# A minibinder against Sinirhodobacter populi lysozyme

A tryptophan near the C-terminus of lysozyme from Sinirhodobacter populi offered its broad indole ring to two helices of a 64-residue minibinder.

Target sequence: MADLTPRVVLEIAYHEAIVRQAYRDSEGIWTWSAGITSKSGHRVEGYIGNPQPMRRCLEVYIWLLRTKYLPEVIAVLGDKLAEHELAGALSFHWNTGAIRSATWASRWKKRDIAGAREAFMWFNKPAAIIRRREAERDLFFAARWSGKGTIGEYTRLTPSATPVWSSQVERDIRADVAELLKGQAA

Starting binder: AHSNYLVVIRELTRHFKHVKKAFIKSGGSKDKLQEIMHEVIKEALKKSLSLDEAEELLKKKISQ

Predicted structure:
């Protein structure tokens, strides 16, 4: 499998959360949408005090997945992955950026499945990421999907532009993702 | 160039659910809890705290 599907996009989004305007992360870095910073090549400072429609936030997320992350997963693991393998590897890579150097990927290519499964969990920092990493492992190696077609949105910021965590709501994004994938299909 | 921050907030907020609920039920301020949680999350990231260590830090701060 060599391209995004709605299921793949929704699975990764389920592990993420979203803010429609730029916010400051724990390091004070301007961030937007599903964890996007200007280091991605998409500048986010224009979204300071400027919330975008959910569809726009998802559009850039899908565009980055397709143009920046997916090619690296395919280059490392090949274009014949099962859908659940693509989802697990792409979710891992979206989060870590590490597919090209990851020992688990090398071990999997050599058919060391048990060793690959073990090395997948070597990417375990910060501790809050471990539950997501376990879900991604179980998705890649055992086809256990987590997604429910939703993403958590933080709808408010503090005066210092940090997310108000009690503002979190669940958003059904299935229709938007389906439409965006039709519009971005190569 | 991807930030983990929202994912961490969401997971720690889920882990702290019972402590948060007890604080609010006892008459605690939501604004104060947001401030304390922000401090806990920053420290947990900086010091690589486990989920249990972060929860104990939260309990300590809300009891002050």
């Amino acid at each position: 499998m060599a391209d995004l599907t709605p299921r793949v996009v929704l699975e990764i989004a389920y592990h993420e959360a979203i803010v429609r305007q730029a916010y400051r992360d724990s390091e004070g870095i301007w961030t937007w949408s599903a964890g996007i910073t200007s280091k991605s090549g998409h500048r986010v400072e224009g979204y300071i005090g400027n919330p975008q429609p959910m569809r726009r936030c998802l559009e850039v997320y899908i565009w980055l997945l397709r143009t920046k992350y997916l090619p690296e997963v395919i280059a490392v693991l090949g274009d014949k992955l099962a859908e659940h393998e693509l989802a697990g590897a792409l979710s891992f890579h979206w989060n870590t950026g590490a597919i090209r150097s990851a020992t688990w990927a090398s071990r999997w290519k050599k058919r060391d499945i048990a060793g690959a499964r073990e090395a997948f969990m070597w990417f375990n920092k910060p501790a809050a990421i471990i539950r997501r990493r376990e879900a991604e492992r179980d998705l890649f190696f055992a086809a256990r999907w987590s997604g429910k077609g939703t993403i958590g949105e933080y709808t408010r910021l503090t005066p210092s532009a940090t997310p108000v965590w009690s503002s979190q709501v669940e958003r059904d994004i299935r229709a938007d993702v389906a439409e965006l994938l039709k519009g971005q299909a190569a | 160039a991807h930030s983990n921050y929202l994912v961490v907030i969401r997971e720690l907020t889920r882990h702290f659910k019972h402590v948060k609920k007890a604080f609010i039920k006892s008459g605690g301020s939501k604004d104060k809890l947001q401030e304390i949680m922000h401090e806990v999350i920053k420290e947990a990231l900086k010091k690589s705290l486990s989920l249990d260590e972060a929860e104990e830090l939260l309990k300590k701060k809300i009891s002050q």

That tryptophan, the target's W165, shared the site with Y23, Y154, W94, N95 and loops around E16, G35 and A128. The binder's first helix supplied most of the contacts. All structures here, and all verdicts on whether binding rose, fell or held, came from computation and were not measured.

## N4F, Q34S and L51Y

With N to F at position 4, Q to S at position 34 and L to Y at position 51, the binder was predicted to fall far short of the starting design. In helix 1, F4 gave up a hydrogen bond to the target's N95 for nonpolar contact. In helix 2, Q34 had hydrogen-bonded to the backbone of the target's P163 and W165, whereas the shorter serine only grazed that loop. Y51, in helix 3, gained backbone bonds to the target's A128 and R131. The lost bonds may have outweighed these, and the starting design was kept.

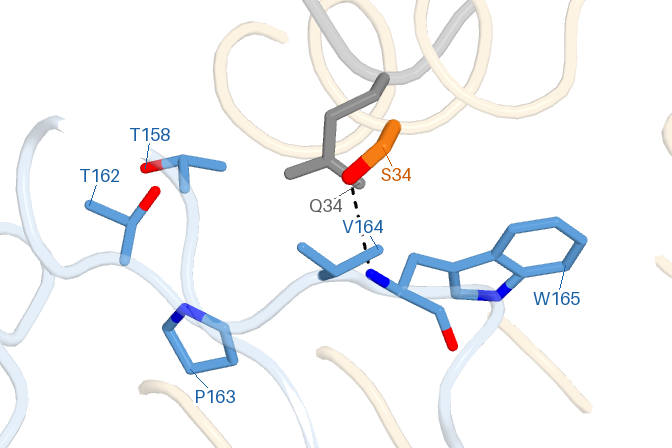
Q34S beside the target's P163, V164 and W165, with the old side chain gray, the new one orange and target residues blue. Only one of the repeated predictions is pictured each time, with dashes for its possible hydrogen bonds; some don't hold up in repeat predictions, and the text doesn't count them.

## R10K

Changing R to K at position 10 raised the predicted affinity. Lysine kept arginine's hydrogen bonds to the backbone of the target's Y14 and E16, as expected of a positive group facing carbonyl oxygens. Elsewhere, the binder's A1 gained a backbone bond to the target's T37, and its H2 met the target's E16. The slimmer side chain may have let the N-terminus settle closer. This became the best design so far.

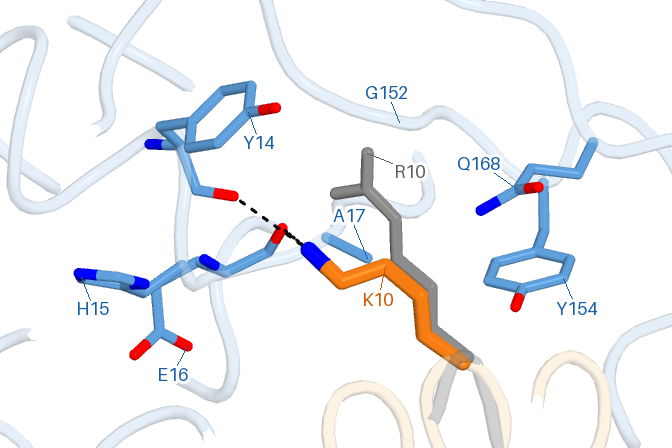
R10K with the target's Y14, H15, E16 and Y154.

## A1Q, K20I and S48N

The variant with A to Q at position 1, K to I at position 20 and S to N at position 48 showed better predicted binding. Q1 kept its backbone bonds to the target's T37 and added a hydrogen bond to Y69. I20 lay against the target's W165 as lysine had, but offered the ring a wholly nonpolar side chain. N48, in a loop, reached the target's K125, where serine had made no lasting contact. Any of these could have helped, and all three were carried forward.

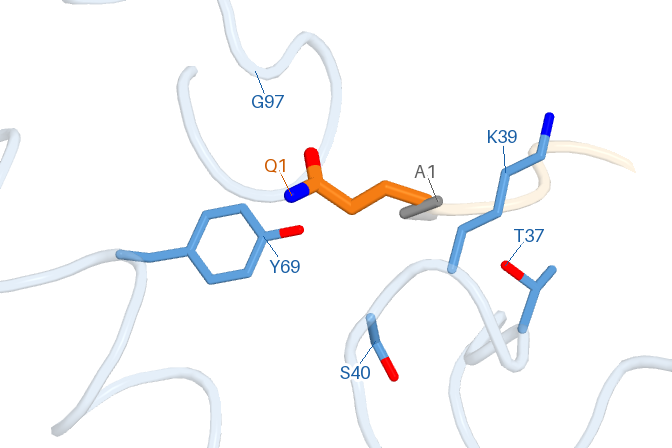
A1Q with the target's T37, K39 and Y69.

## E11M, T13L and Q34V

With E to M at position 11, T to L at position 13 and Q to V at position 34, the modelled binder held the target far less tightly. M11 stayed near the target's R131 but could not form glutamate's salt bridge. L13 touched the target's W165 as threonine had. V34 also touched that ring, but lacked the amide that had bonded to P163 and W165. This second setback involving Q34 suggested that its hydrogen bonds mattered, though neither candidate isolated it. The set was dropped.

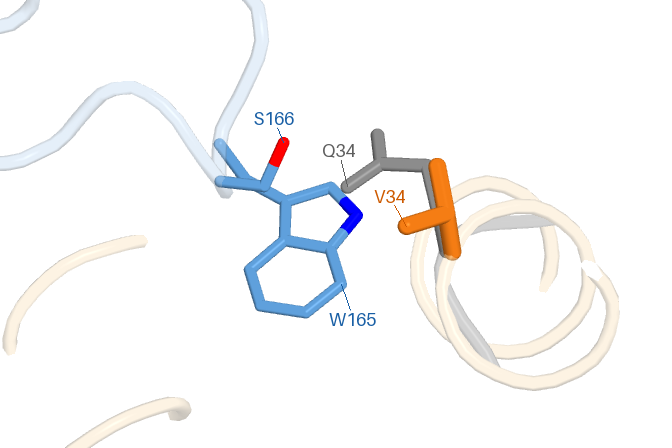
Q34V near the target's W165 and S166, with the old binder laid onto the new pose.

## H2Y, V8W and K42L

The set of H to Y at position 2, V to W at position 8 and K to L at position 42 roughly matched the best design so far in predicted binding. Y2 lost histidine's hydrogen bonds to the target's E16 and W94. W8 extended valine's contact with the target's A128 to P126 and A127, and L42 sat more firmly against the target's S26. Gains and losses may have cancelled, and none of the three was kept.

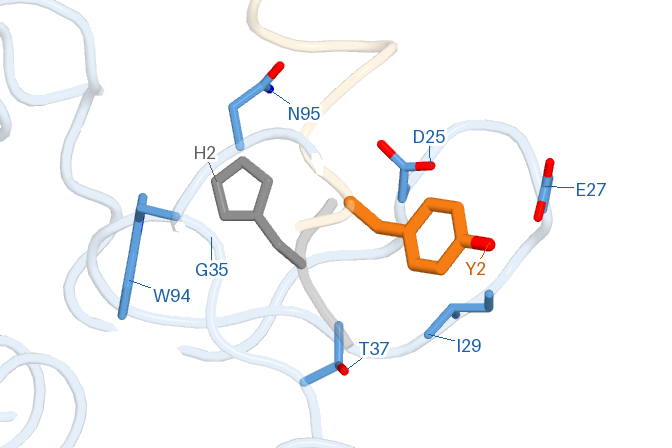
H2Y with the target's G35, T37 and W94.

## S3R, L6M and E11L

With S to R at position 3, L to M at position 6 and E to L at position 11, the binder was predicted to underperform the best design so far by a wide margin. R3 lost serine's hydrogen bond to the target's D25 and the backbone pairing with G35, and the binder's Q1 lost its bonds to T37 and Y69. M6 kept most of leucine's nonpolar neighbours but missed the target's I18, while L11 gave up the salt bridge to R131. A bulky arginine may have dislodged the N-terminus, though its share of the loss was unknown. The set was discarded.

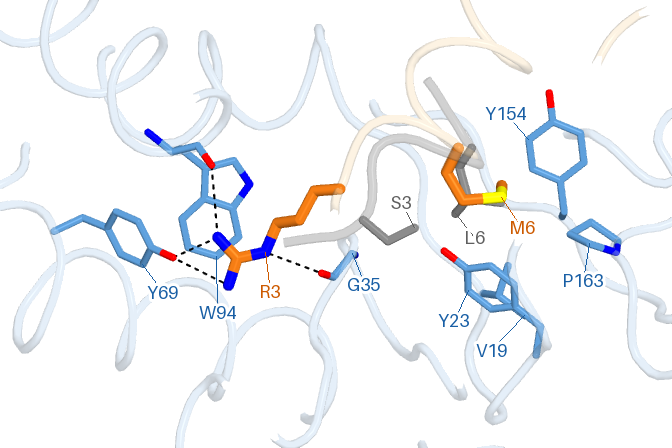
L6M and S3R with the target's V19, Y23, G35, Y154 and P163.

## V7I, I9L and H38D

Changing V to I at position 7, I to L at position 9 and H to D at position 38 was expected to raise affinity. I7 met the target's E16 and I129 as valine had, with slightly more bulk. L9 kept the target's Y154 and W165 but lost P163; leucine generally suits a helix better than isoleucine. D38, in helix 2, turned histidine's simple contact with the target's T162 into a hydrogen bond, a natural pairing of carboxylate and hydroxyl. No single substitution could be credited, and together they made the new best design so far.

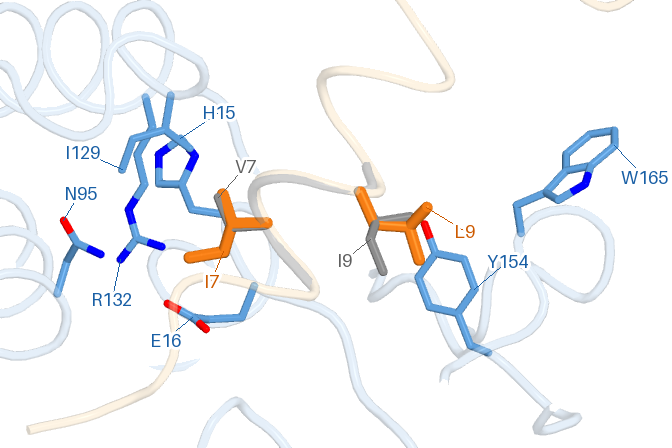
V7I and I9L with the target's E16, I129, Y154 and W165.

## S3T

The variant with S to T at position 3 showed essentially unchanged predicted binding. Threonine preserved the hydrogen bond to the target's D25 and the backbone pairing with G35, and it rested against T31 and G35. The site apparently had room for an extra methyl on a small hydroxyl side chain. Serine was retained.

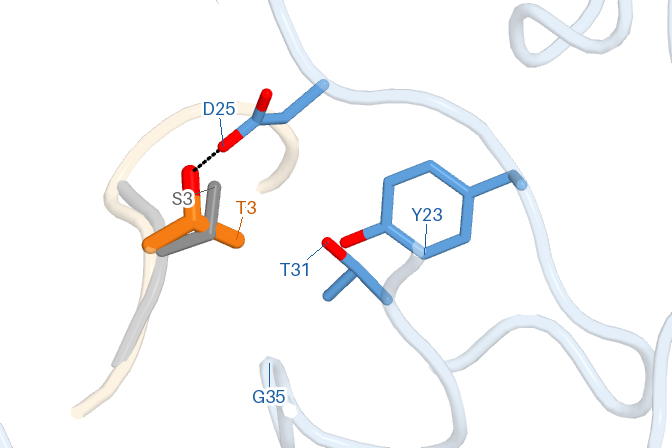
S3T with the target's D25, T31 and G35.

## V8T, L9I and E11D

With V to T at position 8, L to I at position 9 and E to D at position 11, the modelled binder held the target less tightly. T8 still touched the target's A128, I9 regained P163, and D11 met A128 where glutamate had been only loosely engaged. However, the binder's S3 lost its backbone pairing with G35, and its K10 lost a bond to H15. All three new residues favor helices less than those they replaced, which may have unsettled helix 1. They were not kept.

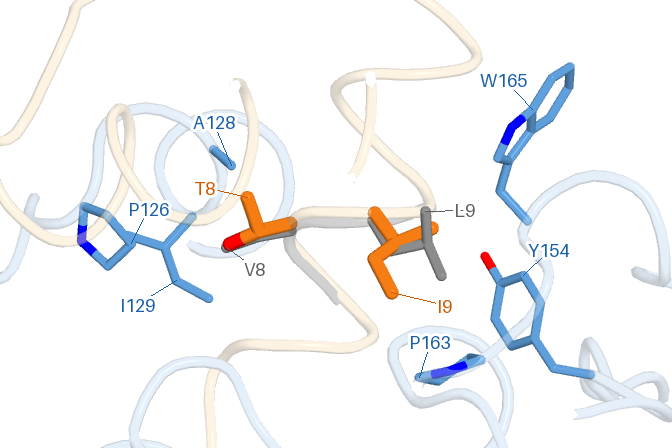
L9I and V8T with the target's A128, Y154, P163 and W165.

## H2T, L12R and N48S

The set of H to T at position 2, L to R at position 12 and N to S at position 48 trailed the best design so far in predicted binding. T2 kept histidine's contacts with the target's G35 and W94 and added a bond to the W94 backbone. R12, like leucine, only brushed the target's A128. S48 lost asparagine's contact with the target's K125 and its bond to the A127 backbone. That was one plausible cost, as was the loss of the bond between the binder's S3 and the target's D25. The set was dropped.

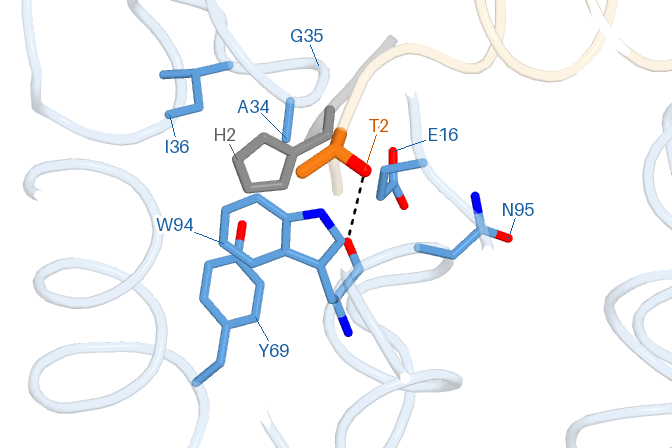
H2T with the target's G35, W94 and N95.

## N4Q, L9H and L51Y

With N to Q at position 4, L to H at position 9 and L to Y at position 51, the binder was predicted to about equal the best design so far. Q4, still an amide, preserved the bond to the target's N95. H9 kept leucine's aromatic neighbours and hydrogen-bonded to the target's Y154, while Y51 bonded to the A128 backbone. Tyrosine was tolerated here, which pointed to positions 4 and 34 as likelier causes of the first candidate's loss. Nothing was carried forward.

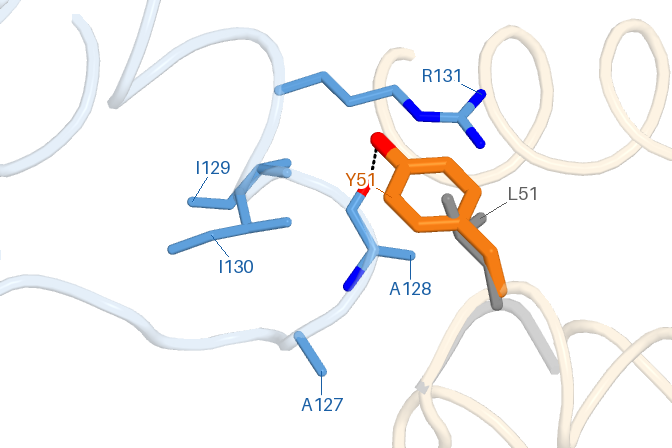
L51Y with the target's A128, I130 and R131.

## E11V

Changing E to V at position 11 left the expected affinity about level. Glutamate had only skimmed the target's A128, I129 and R131 in this design, and valine settled against A128. A charge thus seemed dispensable here, which cautioned against blaming earlier losses on the R131 salt bridge alone. Glutamate stayed.

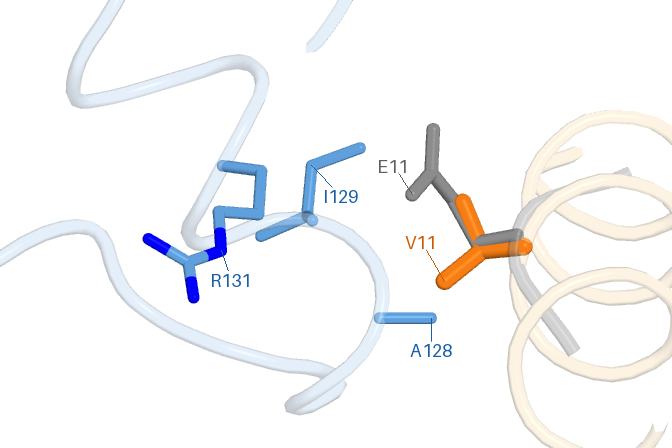
E11V with the target's A128, I129 and R131.

## L6F, L45M and L49I

The variant with L to F at position 6, L to M at position 45 and L to I at position 49 showed far poorer predicted binding. L6 had nestled among the target's A17, I18, V19, Y23, Y154 and P163. F6 lost I18 and P163, and the binder's S3 lost its pairing with G35. M45 loosened a contact with the target's P126, and position 49 remained peripheral. Together with the methionine result at position 6, this suggested a pocket suited to leucine's shape. The set was rejected.

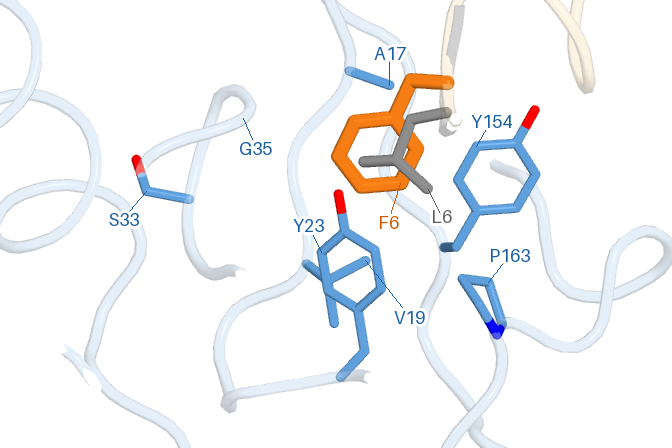
L6F with the target's A17, V19, Y23, Y154 and P163.

## T13K, L33V and L51F

With T to K at position 13, L to V at position 33 and L to F at position 51, the modelled binder held the target less tightly. K13 gained a bond to the backbone of the target's W165, V33 still touched that residue, and F51 added A127 to leucine's contact with A128. These contacts did not explain the decline, but the binder's K10 lost its backbone bonds to the target's H15 and E16, a possible cause. The substitutions were not kept.

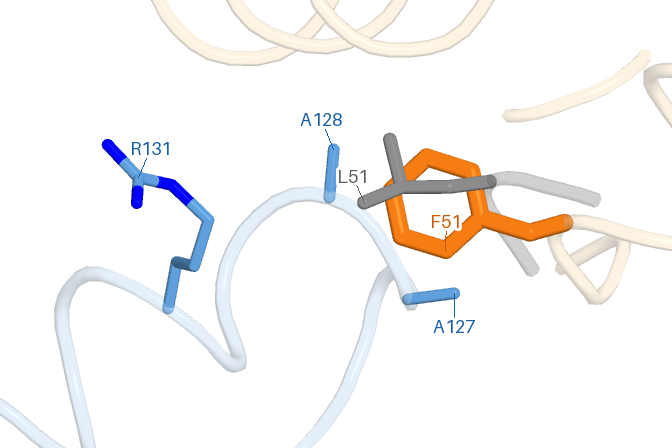
L51F with the target's A127, A128 and R131.

## L45I

The substitution of L to I at position 45 roughly tied with the best design so far in predicted binding. Isoleucine lost leucine's contact with the target's P126 and only grazed S26, while the binder's E11 regained its salt bridge to R131. The P126 contact was apparently minor or compensated for. Leucine was retained.

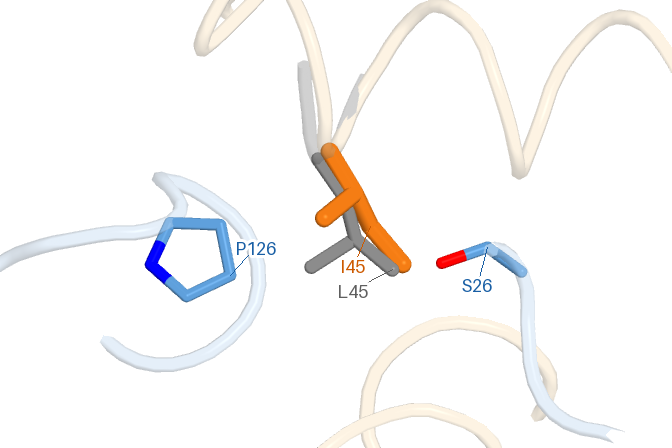
L45I with the target's S26 and P126.

## The final design

The best design overall carried A1Q, V7I, I9L, R10K, K20I, H38D and S48N. It was predicted to bind far better than the starting design, and its interface was modelled with confidence.

Final binder: QHSNYLIVLKELTRHFKHVIKAFIKSGGSKDKLQEIMDEVIKEALKKNLSLDEAEELLKKKISQ

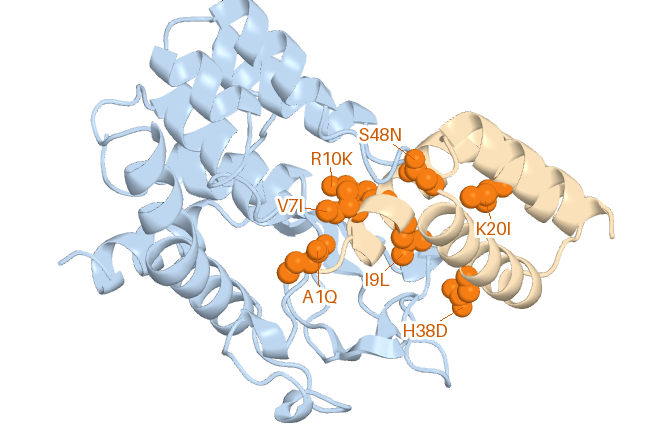
The final complex, with the target pale blue, the binder pale orange and side chains that differ from the start as orange spheres.

## What this target wants

The predictions favored a first helix anchored by the binder's L6, in the pocket around the target's V19, Y23 and Y154. The binder's Y5 covered Y23 and P163, and its I7 met E16 and I129. At position 10, lysine was preferred to arginine for bonding to the target's backbone from Y14 to E16, the only gain traced to a single substitution.

Around the target's W165, the favored design placed the nonpolar L9, I20 and L33, with Q34 bonding to the loop backbone and D38 to the target's T162. It also had a small hydroxyl side chain at position 3 for the target's D25, an amide at position 4 for N95, and asparagine at position 48 for K125 and A127. Binder positions 8, 11, 45 and 51 tolerated some variation.

The predictions argued against replacing L6 or Q34, putting arginine at position 3 or phenylalanine at position 4, and disturbing the backbone bonds made by S3 and K10. These warnings all came from combined substitutions and remained inferences. Added contacts alone did not reliably improve predicted binding.